User: What surface does this 70-residue minibinder cover on its target, NADH-quinone oxidoreductase subunit C from a Nitrososphaeria archaeon?

Target: MSEVWISKFYELKDVKISKEKNRIMIETSPDKIVETCRFITTKLGIHHLVTITGIDEGEKICIIYHFWGQHNFVNILVRIEKTNPRINSITNVVPGAIFYEAEVHDMLGVIFEGNSLMEGRLLLPDTYPSDLPPPLRKEANPEEIRRRMGLE

Starting binder: GFEDKSPEEQIKVLKKKLKSIEEESEEKEMLEKNLRIAEEFLEVMPGNKRLIKRIFKYIYMKIIAKYGIN

In silico complex, binder last:
Amino acid sequence: MSEVWISKFYELKDVKISKEKNRIMIETSPDKIVETCRFITTKLGIHHLVTITGIDEGEKICIIYHFWGQHNFVNILVRIEKTNPRINSITNVVPGAIFYEAEVHDMLGVIFEGNSLMEGRLLLPDTYPSDLPPPLRKEANPEEIRRRMGLE
Amino acid sequence: GFEDKSPEEQIKVLKKKLKSIEEESEEKEMLEKNLRIAEEFLEVMPGNKRLIKRIFKYIYMKIIAKYGIN
């Protein structure tokens, strides 16, 4: 049973797949994120979205959807342009993604189109200055954050 | 587990995992910088433990996904 489901990953077209121990990495294009998440949740029985993270790579932001199922972490990676960082929300397929997407929005300034929480901040406090970059972007400066948010 | 640790213990775990990565890369540098950002939040707003621990988990999951270090 478990070994058969792994072979089903190769039904995904135009993706880069790798596996190390219990970690499966699937890299796909941003326009395929919703269908890819639908496939892994409905066809492969990988139901648990653990979290969504992102990292600023300079020219692109890499967004990582961390799923767990079938005794594996299944990580879907997409890269979007940092200068226009928009991607479709997966909340229609995985409703529990709504707050994880809002966290990535807070931390990296990504807009998840279709997510109702994109107009504000979920975790980032109002005291974080609006003229500073999102705090996990490459241009964020820890010393400047201390200076702007410190009690002195 | 990681989520049950104090912020100070979580920092130690993250620093150890990052130091154990021998390969230098832009991704490792960004994760180290993300940790410094979280440390600054801990210093300037220590009462916002939810945000701080969420950032620590954020870093932890990226390390596990990329490097597989437990």

Reply: It covers a face of the target's sheet, including Thr53 and Ile55, the helix bearing Met107, and the loops and helix from Leu123 to Gly150. The binder's second and third helices make most of the contacts. All structures and binding effects described here are computed by a model, not measured in a laboratory.

User: The first step changes binder methionine 61 to serine. What happens?

Reply: It ranks far worse than the baseline, the best design so far, and cannot be placed reliably on the target. Met61 lies against the target's Thr51 and His66, which serine is probably too short to reach.

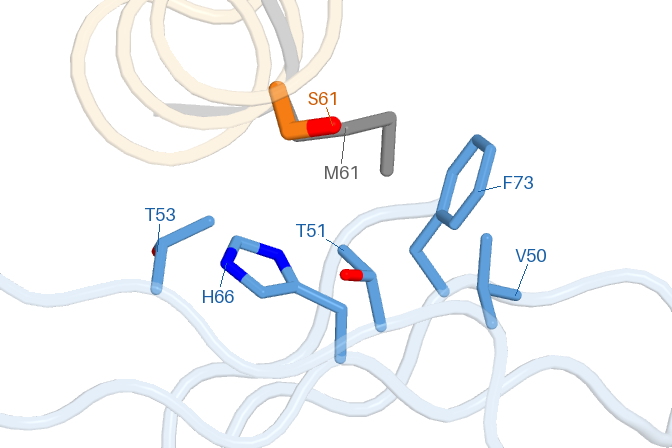
Methionine 61 to serine, overlaid on the earlier pose near Thr51 and His66, with the old side chain gray, the new one orange and target residues blue. Only one of the repeated predictions is pictured each time, with dashes for its possible hydrogen bonds; only those that persist from model to model count as bonds in the text.

User: What about methionine 30 to arginine with phenylalanine 41 to methionine?

Reply: Predicted affinity falls sharply, and the pose becomes uncertain. Met30 touches the target's Ile55 and Lys138, while Phe41 sits among its Tyr128, Pro135, Ile145 and Met149. Either a positive charge beside Lys138 or the loss of the ring could be responsible.

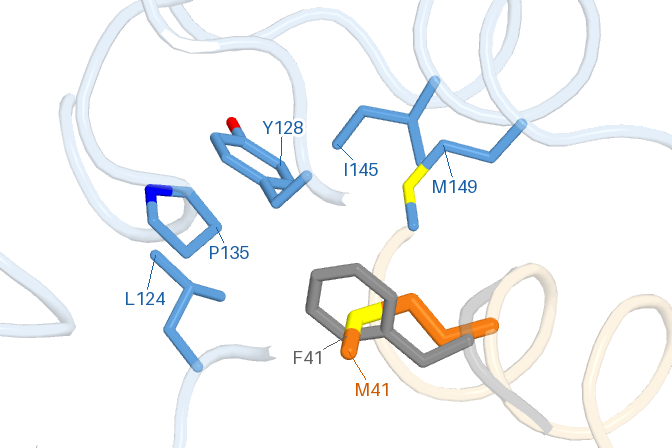
Phenylalanine 41 to methionine, overlaid on the earlier pose near Tyr128, Pro135, Ile145 and Met149.

User: And leucine 31 to tyrosine?

Reply: It ranks worse. Both side chains meet the target's Ile55, but binder Ile37 loses touch with target Ala140. The larger ring may nudge the second helix without finding a new partner.

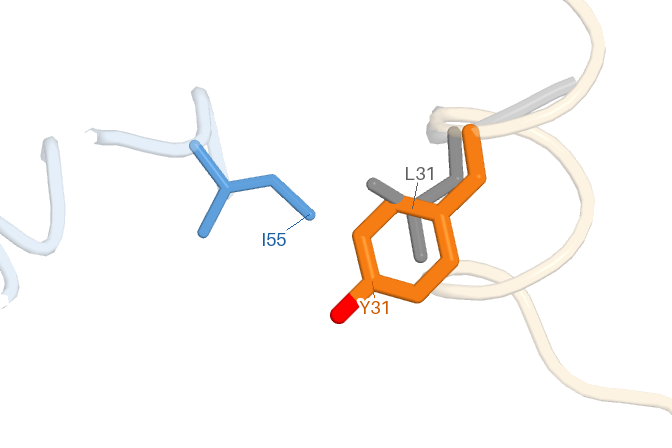
Leucine 31 to tyrosine beside the target's Ile55.

User: How does glutamate 27 to tyrosine fare with methionine 30 to lysine?

Reply: The pair is far inferior by the score, with no dependable pose. Both original residues rest on the target's Ile55. Lysine might be repelled by target Lys138, but its effect cannot be separated from the tyrosine's.

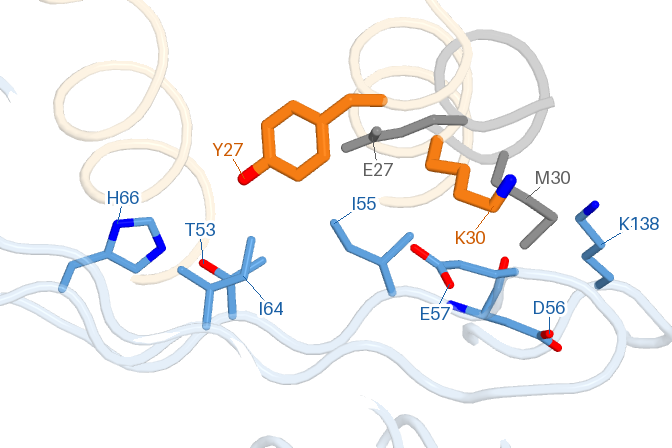
Glutamate 27 to tyrosine and methionine 30 to lysine near Ile55, Glu57 and Lys138.

User: What does leucine 51 to phenylalanine do?

Reply: Predicted affinity rises, and this becomes the baseline. In the third helix, Leu51 touches the target's Met107 and Leu123. Phenylalanine keeps both and adds Leu124 and Pro125, so the broad ring seems to cover this nonpolar patch more fully.

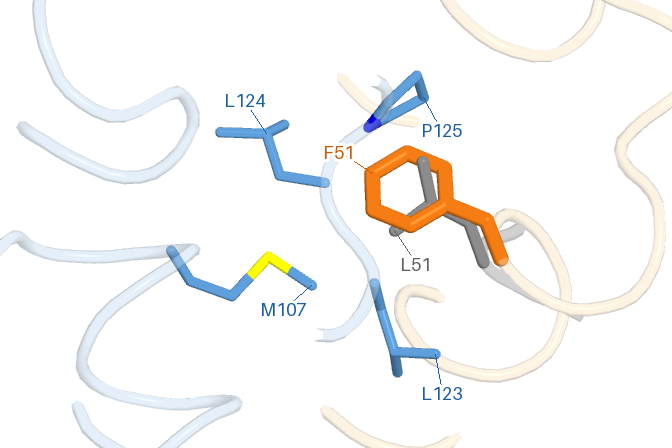
Leucine 51 to phenylalanine among Met107, Leu123, Leu124 and Pro125.

User: And valine 44 to glutamate with methionine 45 to glycine?

Reply: That ranks much worse, and the model cannot settle on a placement. Val44 meets the target's Met149 and Gly150, and Met45, in the following loop, meets its Pro125. One change puts charge on a nonpolar contact and the other removes a side chain, so either could hurt.

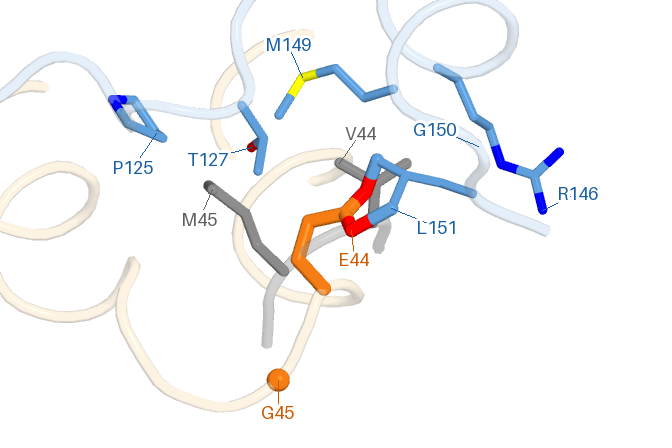
Valine 44 to glutamate and methionine 45 to glycine near Pro125, Met149 and Gly150.

User: What comes of methionine 30 to threonine with asparagine 48 to tyrosine?

Reply: Predicted affinity falls steeply. The shorter Thr30 keeps target Ile55 but loses Lys138. In the loop, Tyr48 settles against target Pro125, which asparagine only grazes, while binder Val44 parts from target Met149. The losses apparently outweigh the gain, though neither change is isolated.

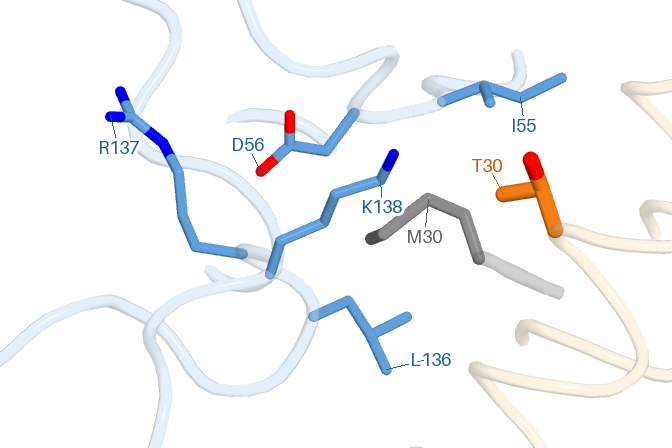
Methionine 30 to threonine near the target's Ile55 and Lys138.

User: How about isoleucine 37 to tyrosine?

Reply: It is greatly inferior by the score and has no trustworthy pose. Ile37 nestles among the target's Pro135, Leu136, Ala140, Pro142 and Ile145, a nonpolar hollow probably too tight for tyrosine.

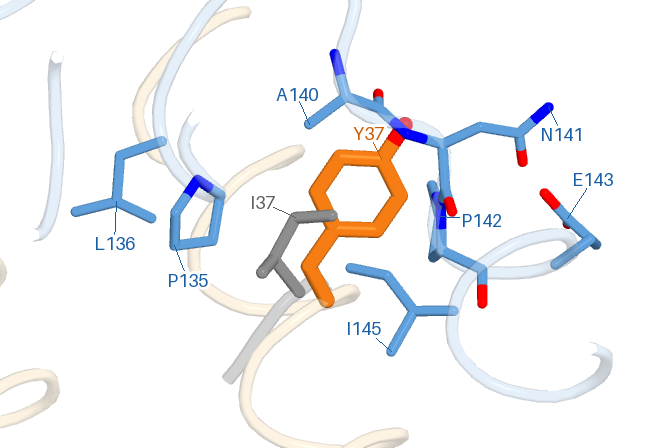
Isoleucine 37 to tyrosine, overlaid on the earlier pose near Pro135, Leu136, Ala140, Pro142 and Ile145.

User: And glutamate 22 to lysine with isoleucine 64 to tryptophan?

Reply: The pair ranks better, and both changes join the baseline. Loop position 22 has no lasting target contact either way. Binder Ile64 only brushes target Arg23, whereas Trp64 lies against Arg23 and Phe73 and makes a backbone hydrogen bond to Arg23. Binder Arg54 also gains a hydrogen bond to target Thr51, and binder Tyr58 switches its hydrogen bond from the backbone of target Gly54 to that of Val104. A large ring suits arginine and phenylalanine neighbors, but the lysine may contribute too.

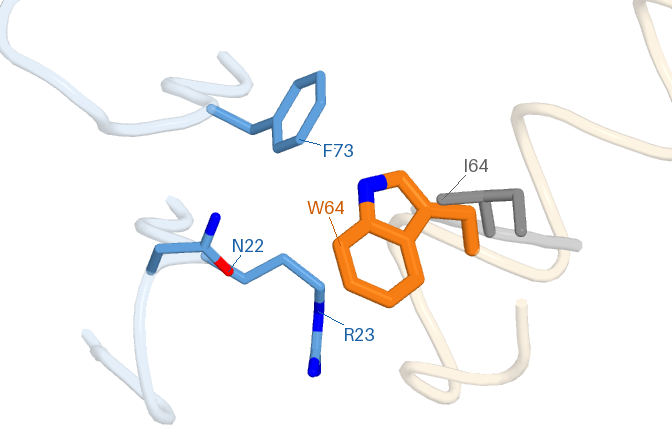
Isoleucine 64 to tryptophan beside Arg23 and Phe73.

User: What happens with lysine 33 to methionine and valine 44 to phenylalanine?

Reply: Predicted affinity falls a long way. Lys33 donates hydrogen bonds to the target backbone at Lys138 and Ala140, which methionine's side chain cannot do. Phe44 keeps target Arg146 but trades Met149 and Gly150 for Leu151, and binder Ile37 loses target Leu136. Missing bonds, added bulk or both may be the cause.

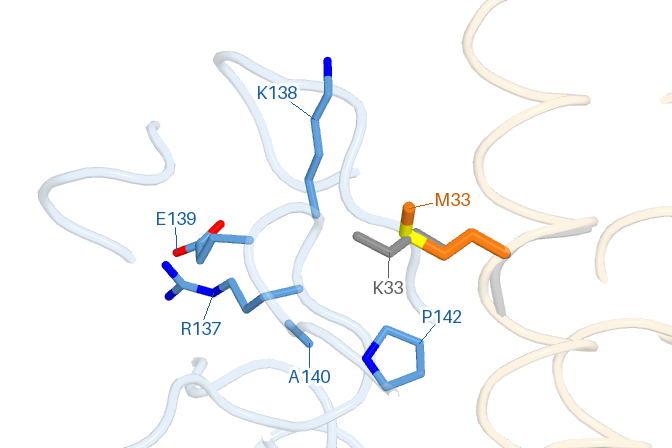
Lysine 33 to methionine near Lys138 and Ala140.

User: And glutamate 26 to lysine?

Reply: It ranks far worse. Glu26 hardly reaches the target's Glu57, and lysine finds no stable partner despite its opposite charge. Binder Glu40 loses target Ile145 and binder Trp64 loses its hydrogen bond, but the contacts do not explain so large a drop.

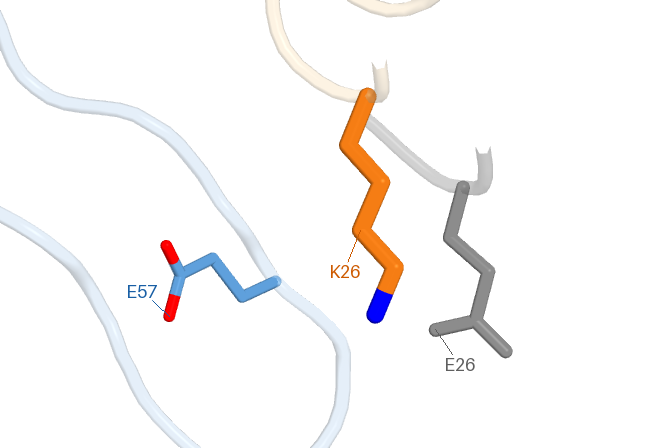
Glutamate 26 to lysine near the target's Glu57.

User: What about arginine 54 to glutamine with isoleucine 55 to threonine?

Reply: By the score, this is far inferior. Gln54 still touches target Leu123 but lacks arginine's salt bridge to Glu103 and hydrogen bond to Thr51. Binder Ile55 rests on target Met107 and Leu136, and the smaller, polar threonine holds neither. Both losses plausibly matter.

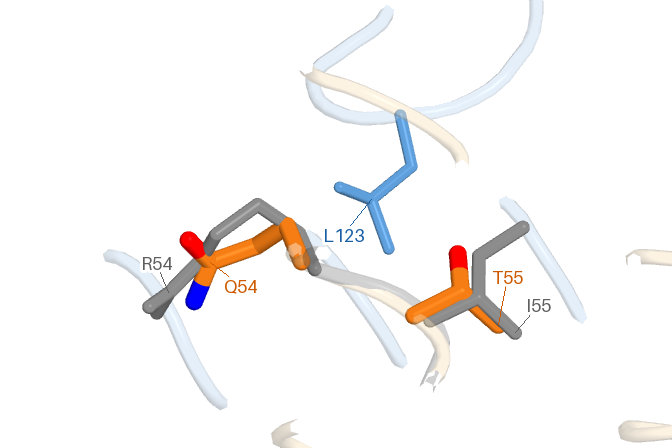
Arginine 54 to glutamine and isoleucine 55 to threonine near Leu123, with the old binder overlaid on the new pose.

User: How does lysine 62 to tyrosine do?

Reply: It is superior by the score and becomes the baseline. Lys62 touches the target's Ile55 and Ile64, and tyrosine adds Thr53 and Gly54, probably because a flat ring lies well on the sheet. Binder Tyr58 returns its hydrogen bond to target Gly54, and binder Ala65 gains target Ile64, although binder Arg54 loses its bond to Thr51.

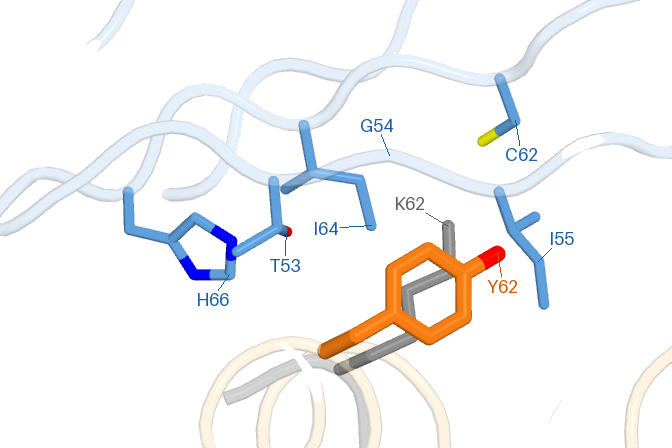
Lysine 62 to tyrosine over the target's Thr53, Gly54, Ile55 and Ile64.

User: And asparagine 34 to valine?

Reply: Predicted affinity falls markedly. Both residues touch target Leu136, but binder Tyr58 shifts from target Gly54 to Val104, and binder Tyr62 loses target Thr53. Branched valine may sit awkwardly in the helix, though the cause is unclear.

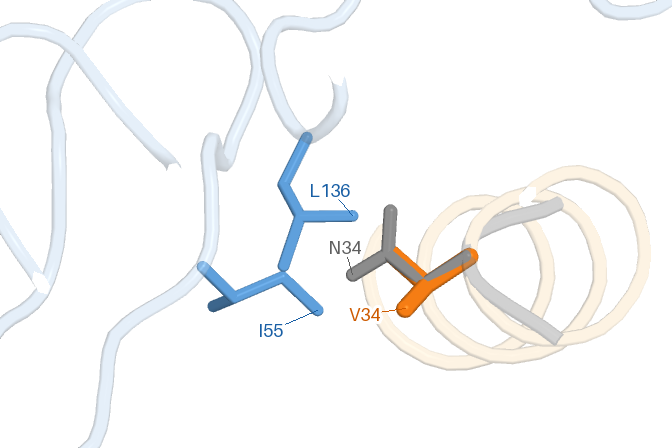
Asparagine 34 to valine near the target's Ile55 and Leu136.

User: What does glutamate 27 to leucine give?

Reply: It ranks about level, so the baseline stays. Leucine removes a negative charge near target Glu57 and rests on target Ile55. However, binder Tyr62 loses target Thr53 and Gly54, and binder Tyr58 loses its hydrogen bond, so gains and losses may cancel.

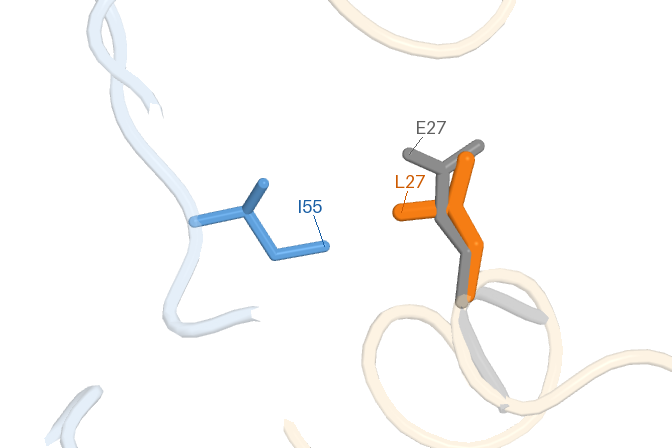
Glutamate 27 to leucine beside the target's Ile55.

User: And asparagine 34 to tryptophan with tyrosine 58 to asparagine?

Reply: The pair ranks much worse. Trp34 adds contact with target Ile55 and a hydrogen bond to the backbone of Leu136. Asn58 keeps the bond to target Gly54 but no longer packs against Gly54 or Leu136, and binder Ile37 loses target Leu136 and Ala140. Crowding by tryptophan and loss of the tyrosine ring are both possible causes.

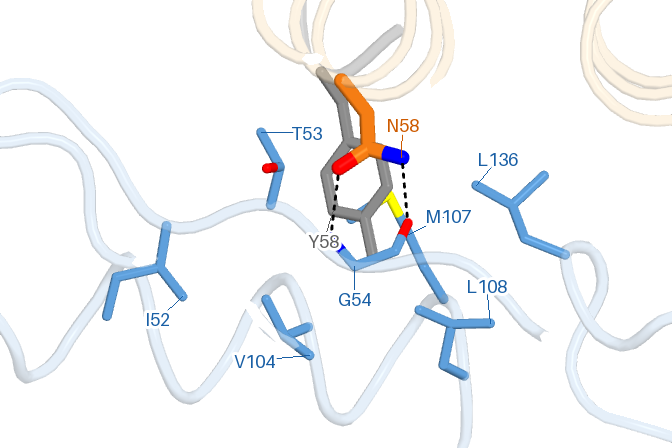
Tyrosine 58 to asparagine near Thr53, Gly54, Met107 and Leu136.

User: Which design is best overall, and what does this target want?

Reply: The best carries glutamate 22 to lysine, leucine 51 to phenylalanine, lysine 62 to tyrosine and isoleucine 64 to tryptophan. It ranks far better than the start, with a confidently predicted interface.

Final binder: GFEDKSPEEQIKVLKKKLKSIKEESEEKEMLEKNLRIAEEFLEVMPGNKRFIKRIFKYIYMYIWAKYGIN

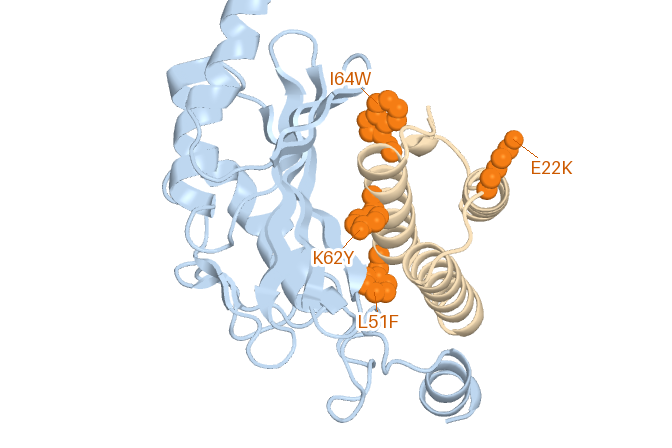
The final complex, with the target pale blue, the binder pale orange and the changed side chains as orange spheres.

The predictions favor aromatic rings on the binder's third helix: Phe51 on the target's Met107 and Leu123 to Pro125, Tyr62 on its sheet, and probably Trp64 beside its Arg23 and Phe73. They also favor keeping the long Met61, the compact Ile37, Leu31, Asn34 and Glu26.

Evidence from paired changes is less certain, but supports nonpolar side chains at binder Met30, Val44, Met45 and Ile55, and rings at Phe41 and Tyr58. It also supports Lys33 for bonding to the target backbone and Arg54 for pairing with target Glu103. Binder position 27 accepts glutamate or leucine.

The predictions argue against tyrosine at binder 31 or 37, serine at 61, valine at 34 and lysine at 26. Extra bulk appears useful where it reaches more target surface while preserving the contacts around it.